# Editing a nanobody against peptidylglycine monooxygenase

The target is peptidylglycine monooxygenase from Rhabditida.

Target sequence: MFFPTIFLLSLSITYPCLAWFHFGHEDPQQKQQFLPEGVQSTDLRMPSVRIEKNDTYLCTAFPLDADEEHYIVSFEPLANQHQIHHMLLFGCEMPGSDEPAWDCGEMSSSNAGYSRSPVCASQPDIIYAWARGAPKLNLPKGVGFRVGGEANSQFLVLQVHYMHQMKGEDNSGVRLLHTEEPQPRMAGTLLLATDGRMAPKKTV

Starting nanobody, numbered sequentially along the chain: EVKLVESGGGLVQPGGSLRLSCAASGSISRYGIVGWYRQTPGKQRDLVADIDVYGSTNYGDSVKGRFTISRDNTKNTVYLQMNSLKPEDTAVYYCYGRPYVSNNYWGQGTQVTVSS

Predicted starting complex, target first:
């Protein structure tokens, strides 16, 4: 019997925010969530960054699993609407930096106390775009964005555009719902950039 | 195929020390978080410690100050240094790793017994 099965069937503390039974302070949002069977949630968040200048672009990278593919079916912004102008999620073969966070701004970069590097070391692929005020994105039933396994992208890179300097630290990001079950149709990116709304497009 | 293999378990006297190791067959840097859980018979599995790619650590209350987790990405290994061991630390210790947007991976477990 594998512990992944026990982990999935248990309200145990293997997911730190869900372990209210043992800690008495589980994330109430996690306990209230209803996830369809076979669907998992992963949060991709900025690593407690400080924003000391207006118009700052920061990136952080998340390595994908080369041995297992999953299909993203939903993107939910986890953003403070007053500080964040937009967020982008990229697929990279290699991130532009190995630092926890880096300045990935192109034309509007400031000297924000972060090293400057591109989003990816090579050509980035845009997976998701969000602008302030946009709702979460649920892909159509039977559609998933394939990540991991033999995909060319080995990393996801989150870019967050901060309009203003802010007090304290920020952990804004994106919540992904994903499944290991292959979807009949795979999403691809044909991004028609607008004020932060992205229309899903099917590939194949 | 990803495999996590624990080593370093065994029998130790109270007040003693052990170091557990967890070797990954692939690159351990792919795990956004790696760590250890433990389980005693008849009880739920408890978090012992975990560590992310940036070195940020999280410890269970009962081991804080006595146990230290570390990861060495160049050796594909996670270590758990266990000091000041108590009989209550007797359990099967499981290594785990969580890649982003994937399932958790678990080792087979190693027994730690703290007994005079």
């Amino acid at each position: 019997m594998f512990f992944p099965t026990i982990f999935l069937l248990s309200l145990s503390i293997t997911y730190p925010c869900l372990a209210w039974f043992h800690f008495g302070h589980e994330d109430p949002q996690q306990k209230q969530q209803f996830l369809p069977e076979g669907v998992q949630s992963t949060d991709l968040r900025m690593p407690s960054v400080r924003i000391e200048k207006n118009d700052t672009y920061l990136c952080t990278a998340f390595p994908l699993d080369a041995d297992e593919e999953h299909y993203i079916v939903s993107f939910e912004p986890l953003a403070n609407q007053h500080q964040i102008h937009h967020m982008l999620l990229f697929g990279c073969e290699m991130p532009g930096s190995d630092e926890p966070a880096w300045d990935c701004g192109e034309m509007s970069s400031s000297n924000a106390g972060y090293s400057r590097s591109p989003v990816c070391a090579s050509q980035p692929d845009i997976i998701y775009a969000w602008a302030r005020g946009a709702p979460k994105l649920n892909l159509p039933k039977g559609v998933g964005f394939r990540v991991g396994g033999e995909a060319n992208s080995q990393f996801l890179v989150l870019q967050v555009h901060y309009m203003h300097q802010m007090k304290g630290e920020d952990n804004s990001g994106v919540r992904l719902l994903h499944t290991e079950e292959p979807q009949p149709r795979m999403a691809g990116t044909l991004l028609l950039a607008t004020d932060g709304r992205m229309a899903p497009k099917k590939t194949v | 195929e990803v495999k996590l293999v624990e080593s370093g378990g065994g029998l130790v006297q109270p007040g003693g020390s052990l170091r557990l190791s967890c070797a990954a067959s692939g690159s351990i840097s792919r795990y956004g978080i790696v760590g250890w859980y433990r389980q005693t018979p008849g009880k739920q599995r408890d978090l012992v410690a975990d560590i992310d790619v940036y070195g940020s650590t999280n410890y269970g209350d009962s081991v804080k100050g006595r146990f230290t987790i570390s990861r060495d990405n160049t050796k594909n290994t996670v270590y758990l240094q266990m000091n000041s061991l108590k009989p209550e630390d007797t359990a099967v210790y499981y290594c785990y790793g969580r890649p982003y947007v994937s399932n958790n991976y678990w080792g087979q477990g190693t027994q730690v017994t703290v007994s005079s």

Every structure and binding outcome here comes from computation, and none from measurement.

## Trial 1: Y105→T

True or false: Y105→T in the binder's CDR3 loop strengthens predicted binding.

Result: False; predicted binding gets much weaker. Y105 lies against target D65 and hydrogen-bonds to it, whereas the variant cannot be placed reliably on the target. Threonine keeps a hydroxyl, but probably lacks the reach and packing surface of the ring.

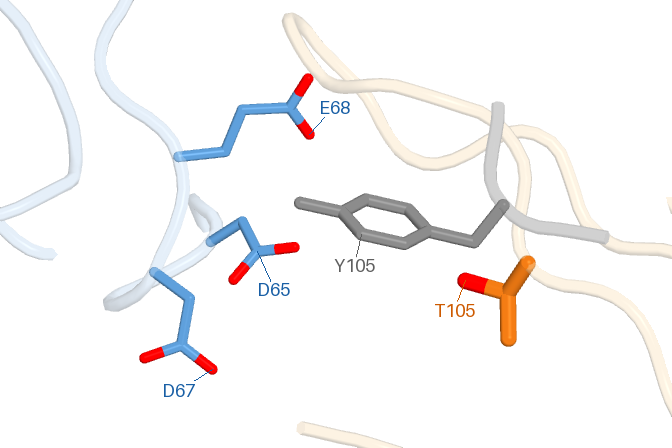
Y105→T near target D65, D67 and E68, with the old side chain gray, the new one orange and target residues blue. These views use one predicted model apiece and draw its polar contacts as dashes; some don't hold up in repeat predictions, and the text doesn't count them.

## Trial 2: S102→Y

If you try S102→Y in CDR3, what outcome do you anticipate?

Result: A steep predicted decline. S102 nestles against target D65 and hydrogen-bonds to both D65 and E68. With tyrosine, no convincing complex emerges, suggesting that the hydroxyl must sit close to the backbone to meet these carboxylates.

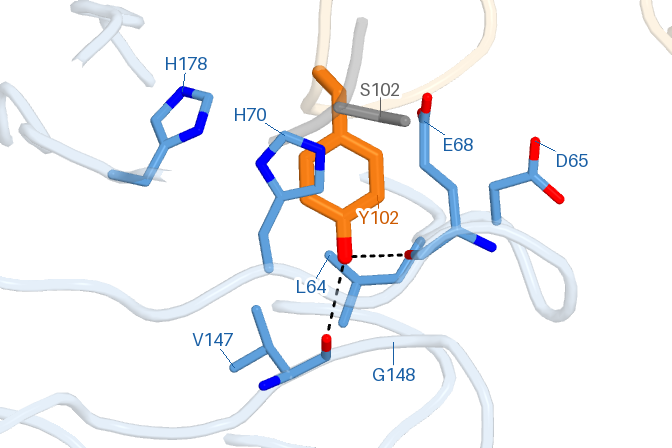
S102→Y among target residues including D65, E68 and H70.

## Trial 3: V101→W

What happens to binding with V101→W in CDR3?

Result: It is predicted to fall sharply. V101 fits against target L64, V147 and H178, a largely nonpolar patch. Tryptophan leaves the binding mode uncertain; although hydrophobic, it may be too large here.

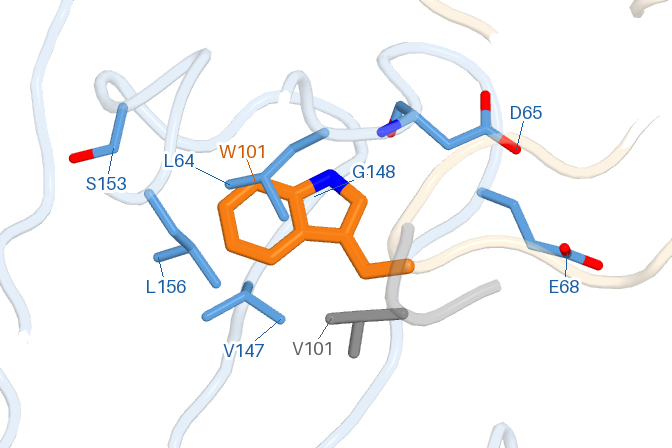
V101→W laid onto the earlier pose, near target L64, V147 and L156.

## Trial 4: V34→M

True or false: V34→M in CDR1 improves predicted binding.

Result: True, modelled binding improves, and this variant becomes the baseline. Neither valine nor methionine keeps steady contact with the target, so direct contacts do not explain the gain. The binder does shift its position, which suggests an indirect effect.

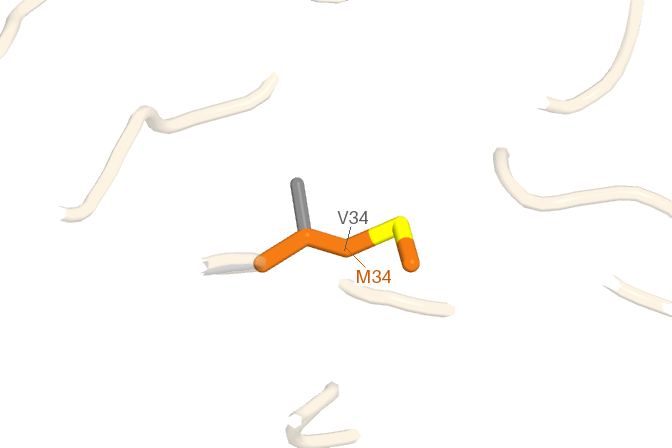
V34→M with the old binder laid onto the new pose and no target residue close enough to draw.

## Trial 5: Y54→I + Y105→F

What would you expect from Y54→I + Y105→F?

Result: A large drop in predicted binding. In the baseline, CDR2's Y54 rests on target P47, and binder Y105 hydrogen-bonds to target D65. The variant has no dependable placement. Isoleucine gives up an aromatic ring and phenylalanine a bonding hydroxyl, so either loss could be responsible.

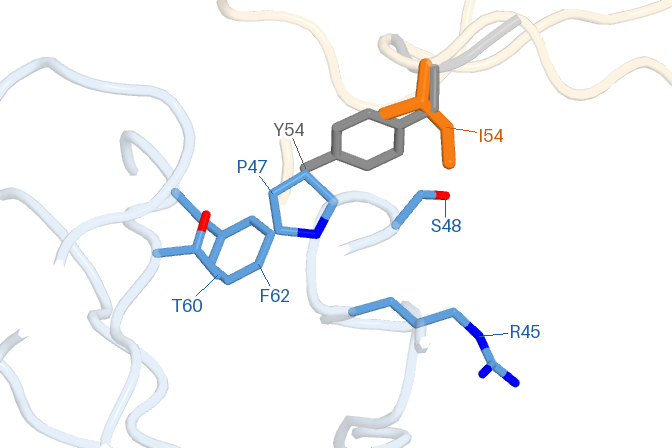
Y54→I laid onto the earlier pose, near target R45, P47 and T60.

## Trial 6: R98→P + V101→T

How does binding respond to R98→P + V101→T in CDR3?

Result: It likely goes far down, with no credible complex predicted. Binder R98 only grazes target Q40 and S41, while binder V101 sits against target T42, L64, V147 and H178. Proline may distort the loop, or threonine's hydroxyl may suit that patch poorly; this trial cannot separate the two.

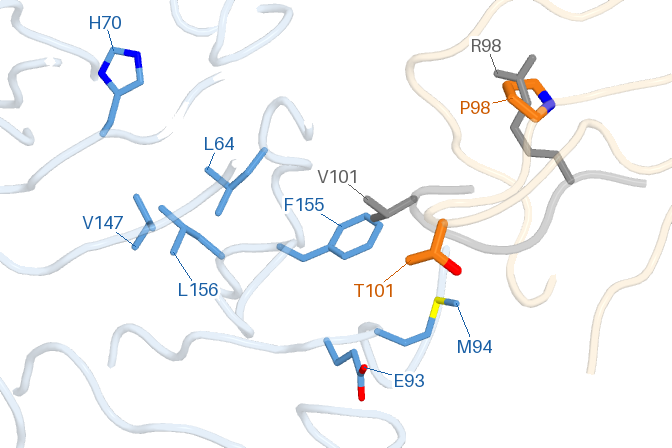
R98→P + V101→T with target residues including L64, H70 and V147.

## Trial 7: Y54→F + N103→Q

True or false: Y54→F + N103→Q strengthens predicted binding.

Result: False; modelled binding is far weaker, and the binder's position becomes uncertain. CDR3's N103 hydrogen-bonds to target Q40, E68 and E180, a network the longer glutamine may overshoot. But binder Y54, beside target P47, also loses its hydroxyl, so the cause stays open.

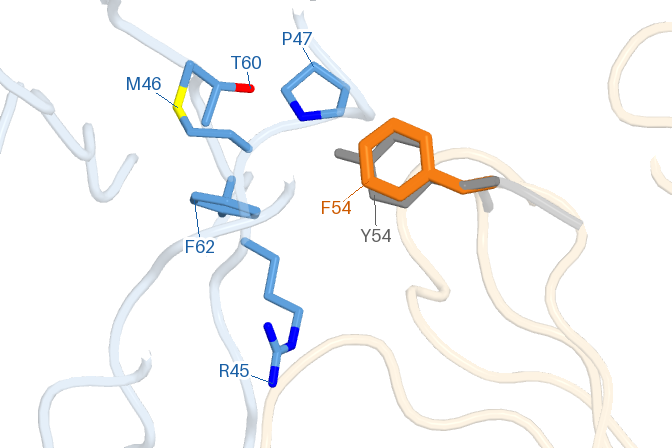
Y54→F laid onto the earlier pose, near target R45, P47 and T60.

## Trial 8: R30→K + S102→R

If you try R30→K + S102→R, what do you anticipate?

Result: A severe predicted decline, with no reliable bound arrangement. CDR1's R30 merely brushes target P63, and lysine preserves its charge. Arginine at binder position 102 might seem a match for acidic target D65 and E68, but its bulk plausibly disrupts the close bonds serine makes. That fits the tyrosine trial, though neither edit is tested alone.

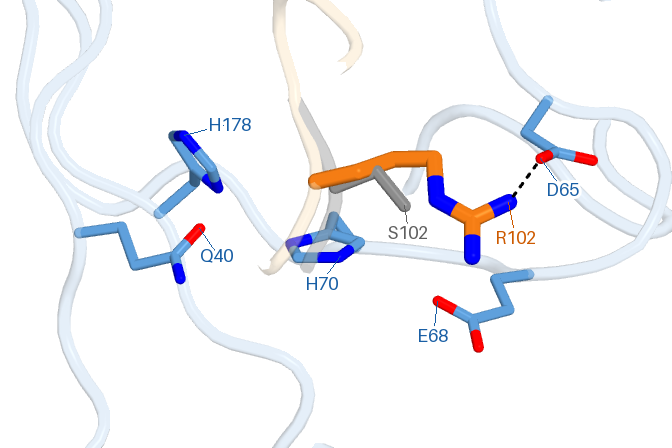
S102→R near target D65, E68 and H70.

## Trial 9: R30→S + N103→S

What happens to binding in the R30→S + N103→S variant?

Result: It is predicted to stay put, and the baseline is kept. Binder S30 settles against target P63. Binder S103 hydrogen-bonds to target E68 and H70, with its backbone participating, but drops asparagine's bonds to target Q40 and E180. Binder Y54 also leaves target P47. Gains and losses may roughly cancel.

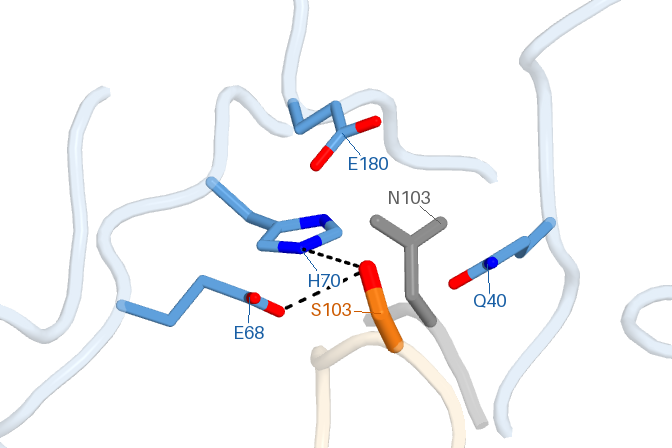
N103→S with the old binder laid onto the new pose, near target Q40, E68, H70 and E180.

## Trial 10: S102→T

True or false: S102→T tightens predicted binding.

Result: False; computed binding gets much weaker. Threonine retains the hydroxyl that serine offers target D65 and E68, yet the variant finds no trustworthy fit. Together with the tyrosine and arginine variants, this suggests a site where even an extra methyl group is too much.

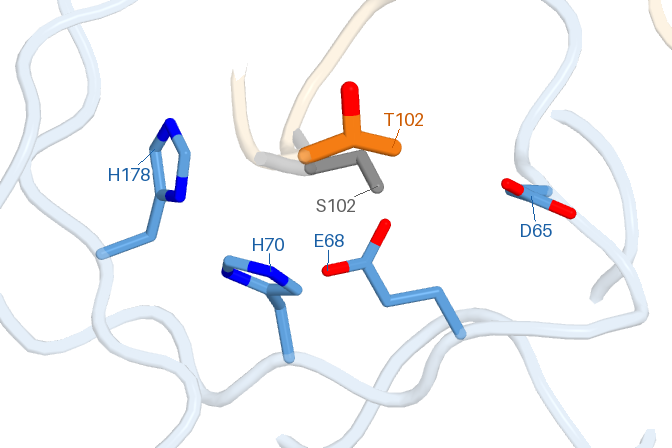
S102→T beside target D65, E68, H70 and H178.

## Trial 11: Y100→N

What outcome would you anticipate for Y100→N in CDR3?

Result: A major loss of predicted binding. Y100 spreads its ring over target L44, F62 and P63, and with asparagine the complex is poorly defined. A small polar amide is probably a poor cover for this hydrophobic surface.

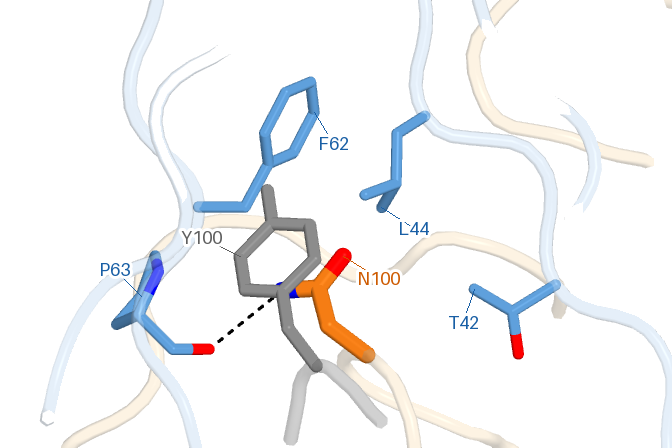
Y100→N near target T42, L44, F62 and P63.

## Trial 12: G32→Y + N103→S

Where does binding go with G32→Y + N103→S?

Result: Predicted binding goes up substantially, and both edits join V34→M in the baseline. In CDR1, G32 has no lasting target contact, whereas Y32 lies along target strand residues T42 and D43 and hydrogen-bonds to the D43 backbone. Binder S103 keeps bonds to target E68 and E180 while trading Q40 for H70.

Elsewhere, binder Y54 moves from target P47 to D43, bonding to its backbone, and binder R98 leans on target Q40. Since N103→S appears in an earlier neutral pair, the new tyrosine is a tempting explanation, but no variant isolates it.

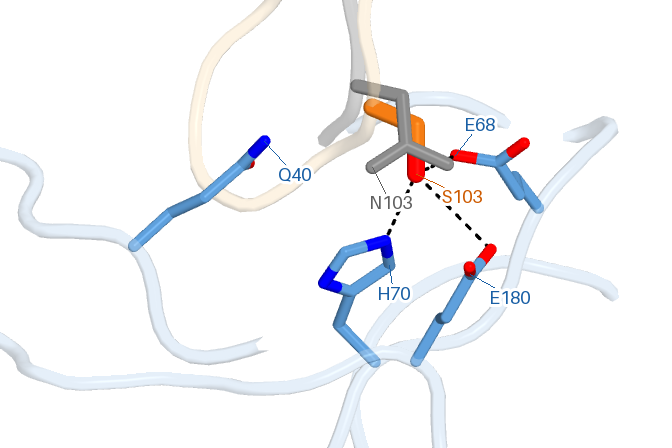
N103→S among target Q40, E68, H70 and E180.

## Trial 13: T57→K

True or false: T57→K in CDR2 strengthens predicted binding.

Result: False; modelled binding is essentially unchanged, and the baseline stands. Neither residue engages the target consistently, so the added positive charge apparently finds no partner.

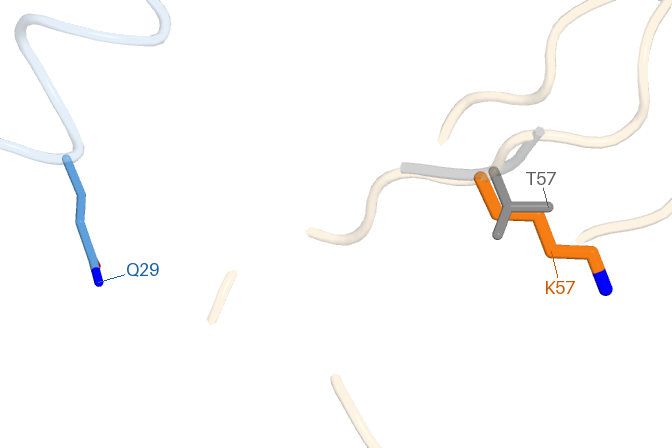
T57→K with target Q29.

## Trial 14: P99→I

If you put P99→I into CDR3, what do you expect?

Result: A large predicted decline. P99 rests against target D65, and isoleucine touches target L64 as well. Binder Y100 gains a backbone hydrogen bond to target T42, and binder V101 reaches target H70. However, binder I28 and R30 lose their respective contacts with target D65 and P63, and binder R98 loses its bond to target H178. Proline's rigidity may hold the loop in a shape that serves the wider interface.

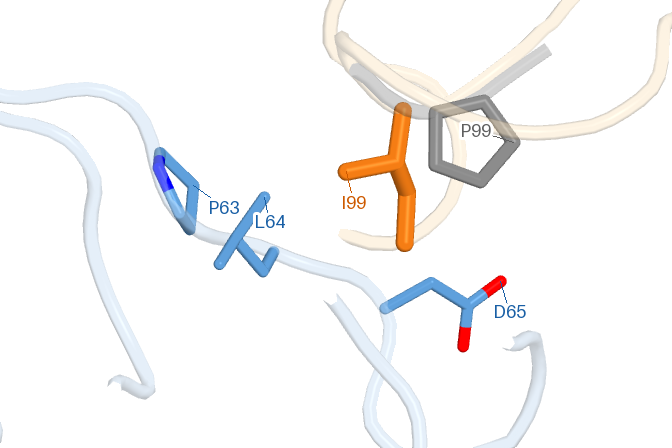
P99→I beside target P63, L64 and D65.

## Trial 15: N58→D

What happens to binding with N58→D in CDR2?

Result: It is expected to stay about level, so the edit is not kept. Neither the amide nor the acid makes a persistent target contact, which probably explains the indifference.

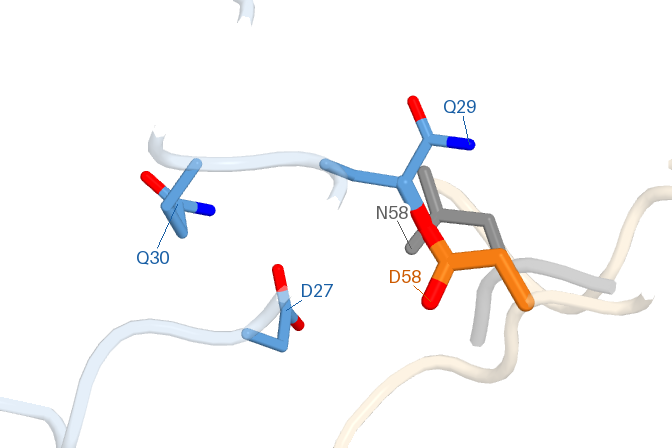
N58→D with target D27, Q29 and Q30.

## What this target wants

The best design carries G32→Y + V34→M + N103→S. It is predicted to bind far better than the starting nanobody, through a confidently modelled interface.

Final sequence: EVKLVESGGGLVQPGGSLRLSCAASGSISRYYIMGWYRQTPGKQRDLVADIDVYGSTNYGDSVKGRFTISRDNTKNTVYLQMNSLKPEDTAVYYCYGRPYVSSNYWGQGTQVTVSS

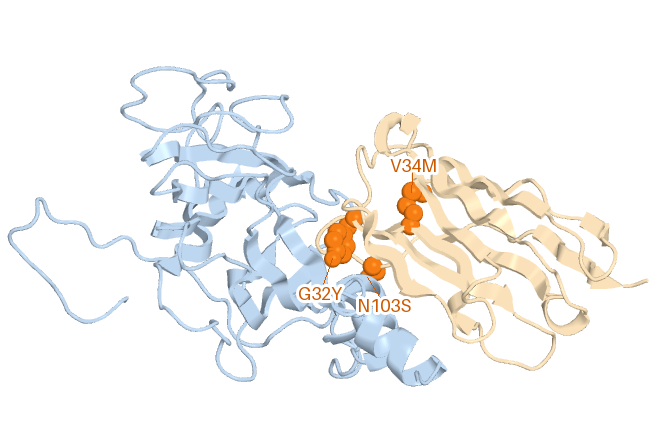
The final complex, with the target pale blue, the binder pale orange and side chains that differ from the start as orange spheres.

The predictions favor an interface centered on CDR3. Aromatic Y100 covers target L44, F62 and P63, while compact, nonpolar V101 fits against target L64, V147 and H178. Polar groups meet the target's acidic loops: small S102 at target D65 and E68, S103 at target E68, E180 and nearby H70, and long-reaching Y105 at target D65. Binder R98 bonds to target Q40, S41, T42 and H178, with binder P99 probably shaping the loop.

Outside CDR3, the favored design has tyrosines at positions 32 and 54, which lie along the target strand around D43 and bond to its backbone, and a methionine at 34 that seems to help indirectly.

The predictions argue against enlarging binder S102, putting a bulky ring at 101, replacing Y100 or Y105 with small polar residues, or exchanging P99 for isoleucine. The charges tried at binder positions 57 and 58 bring no predicted benefit.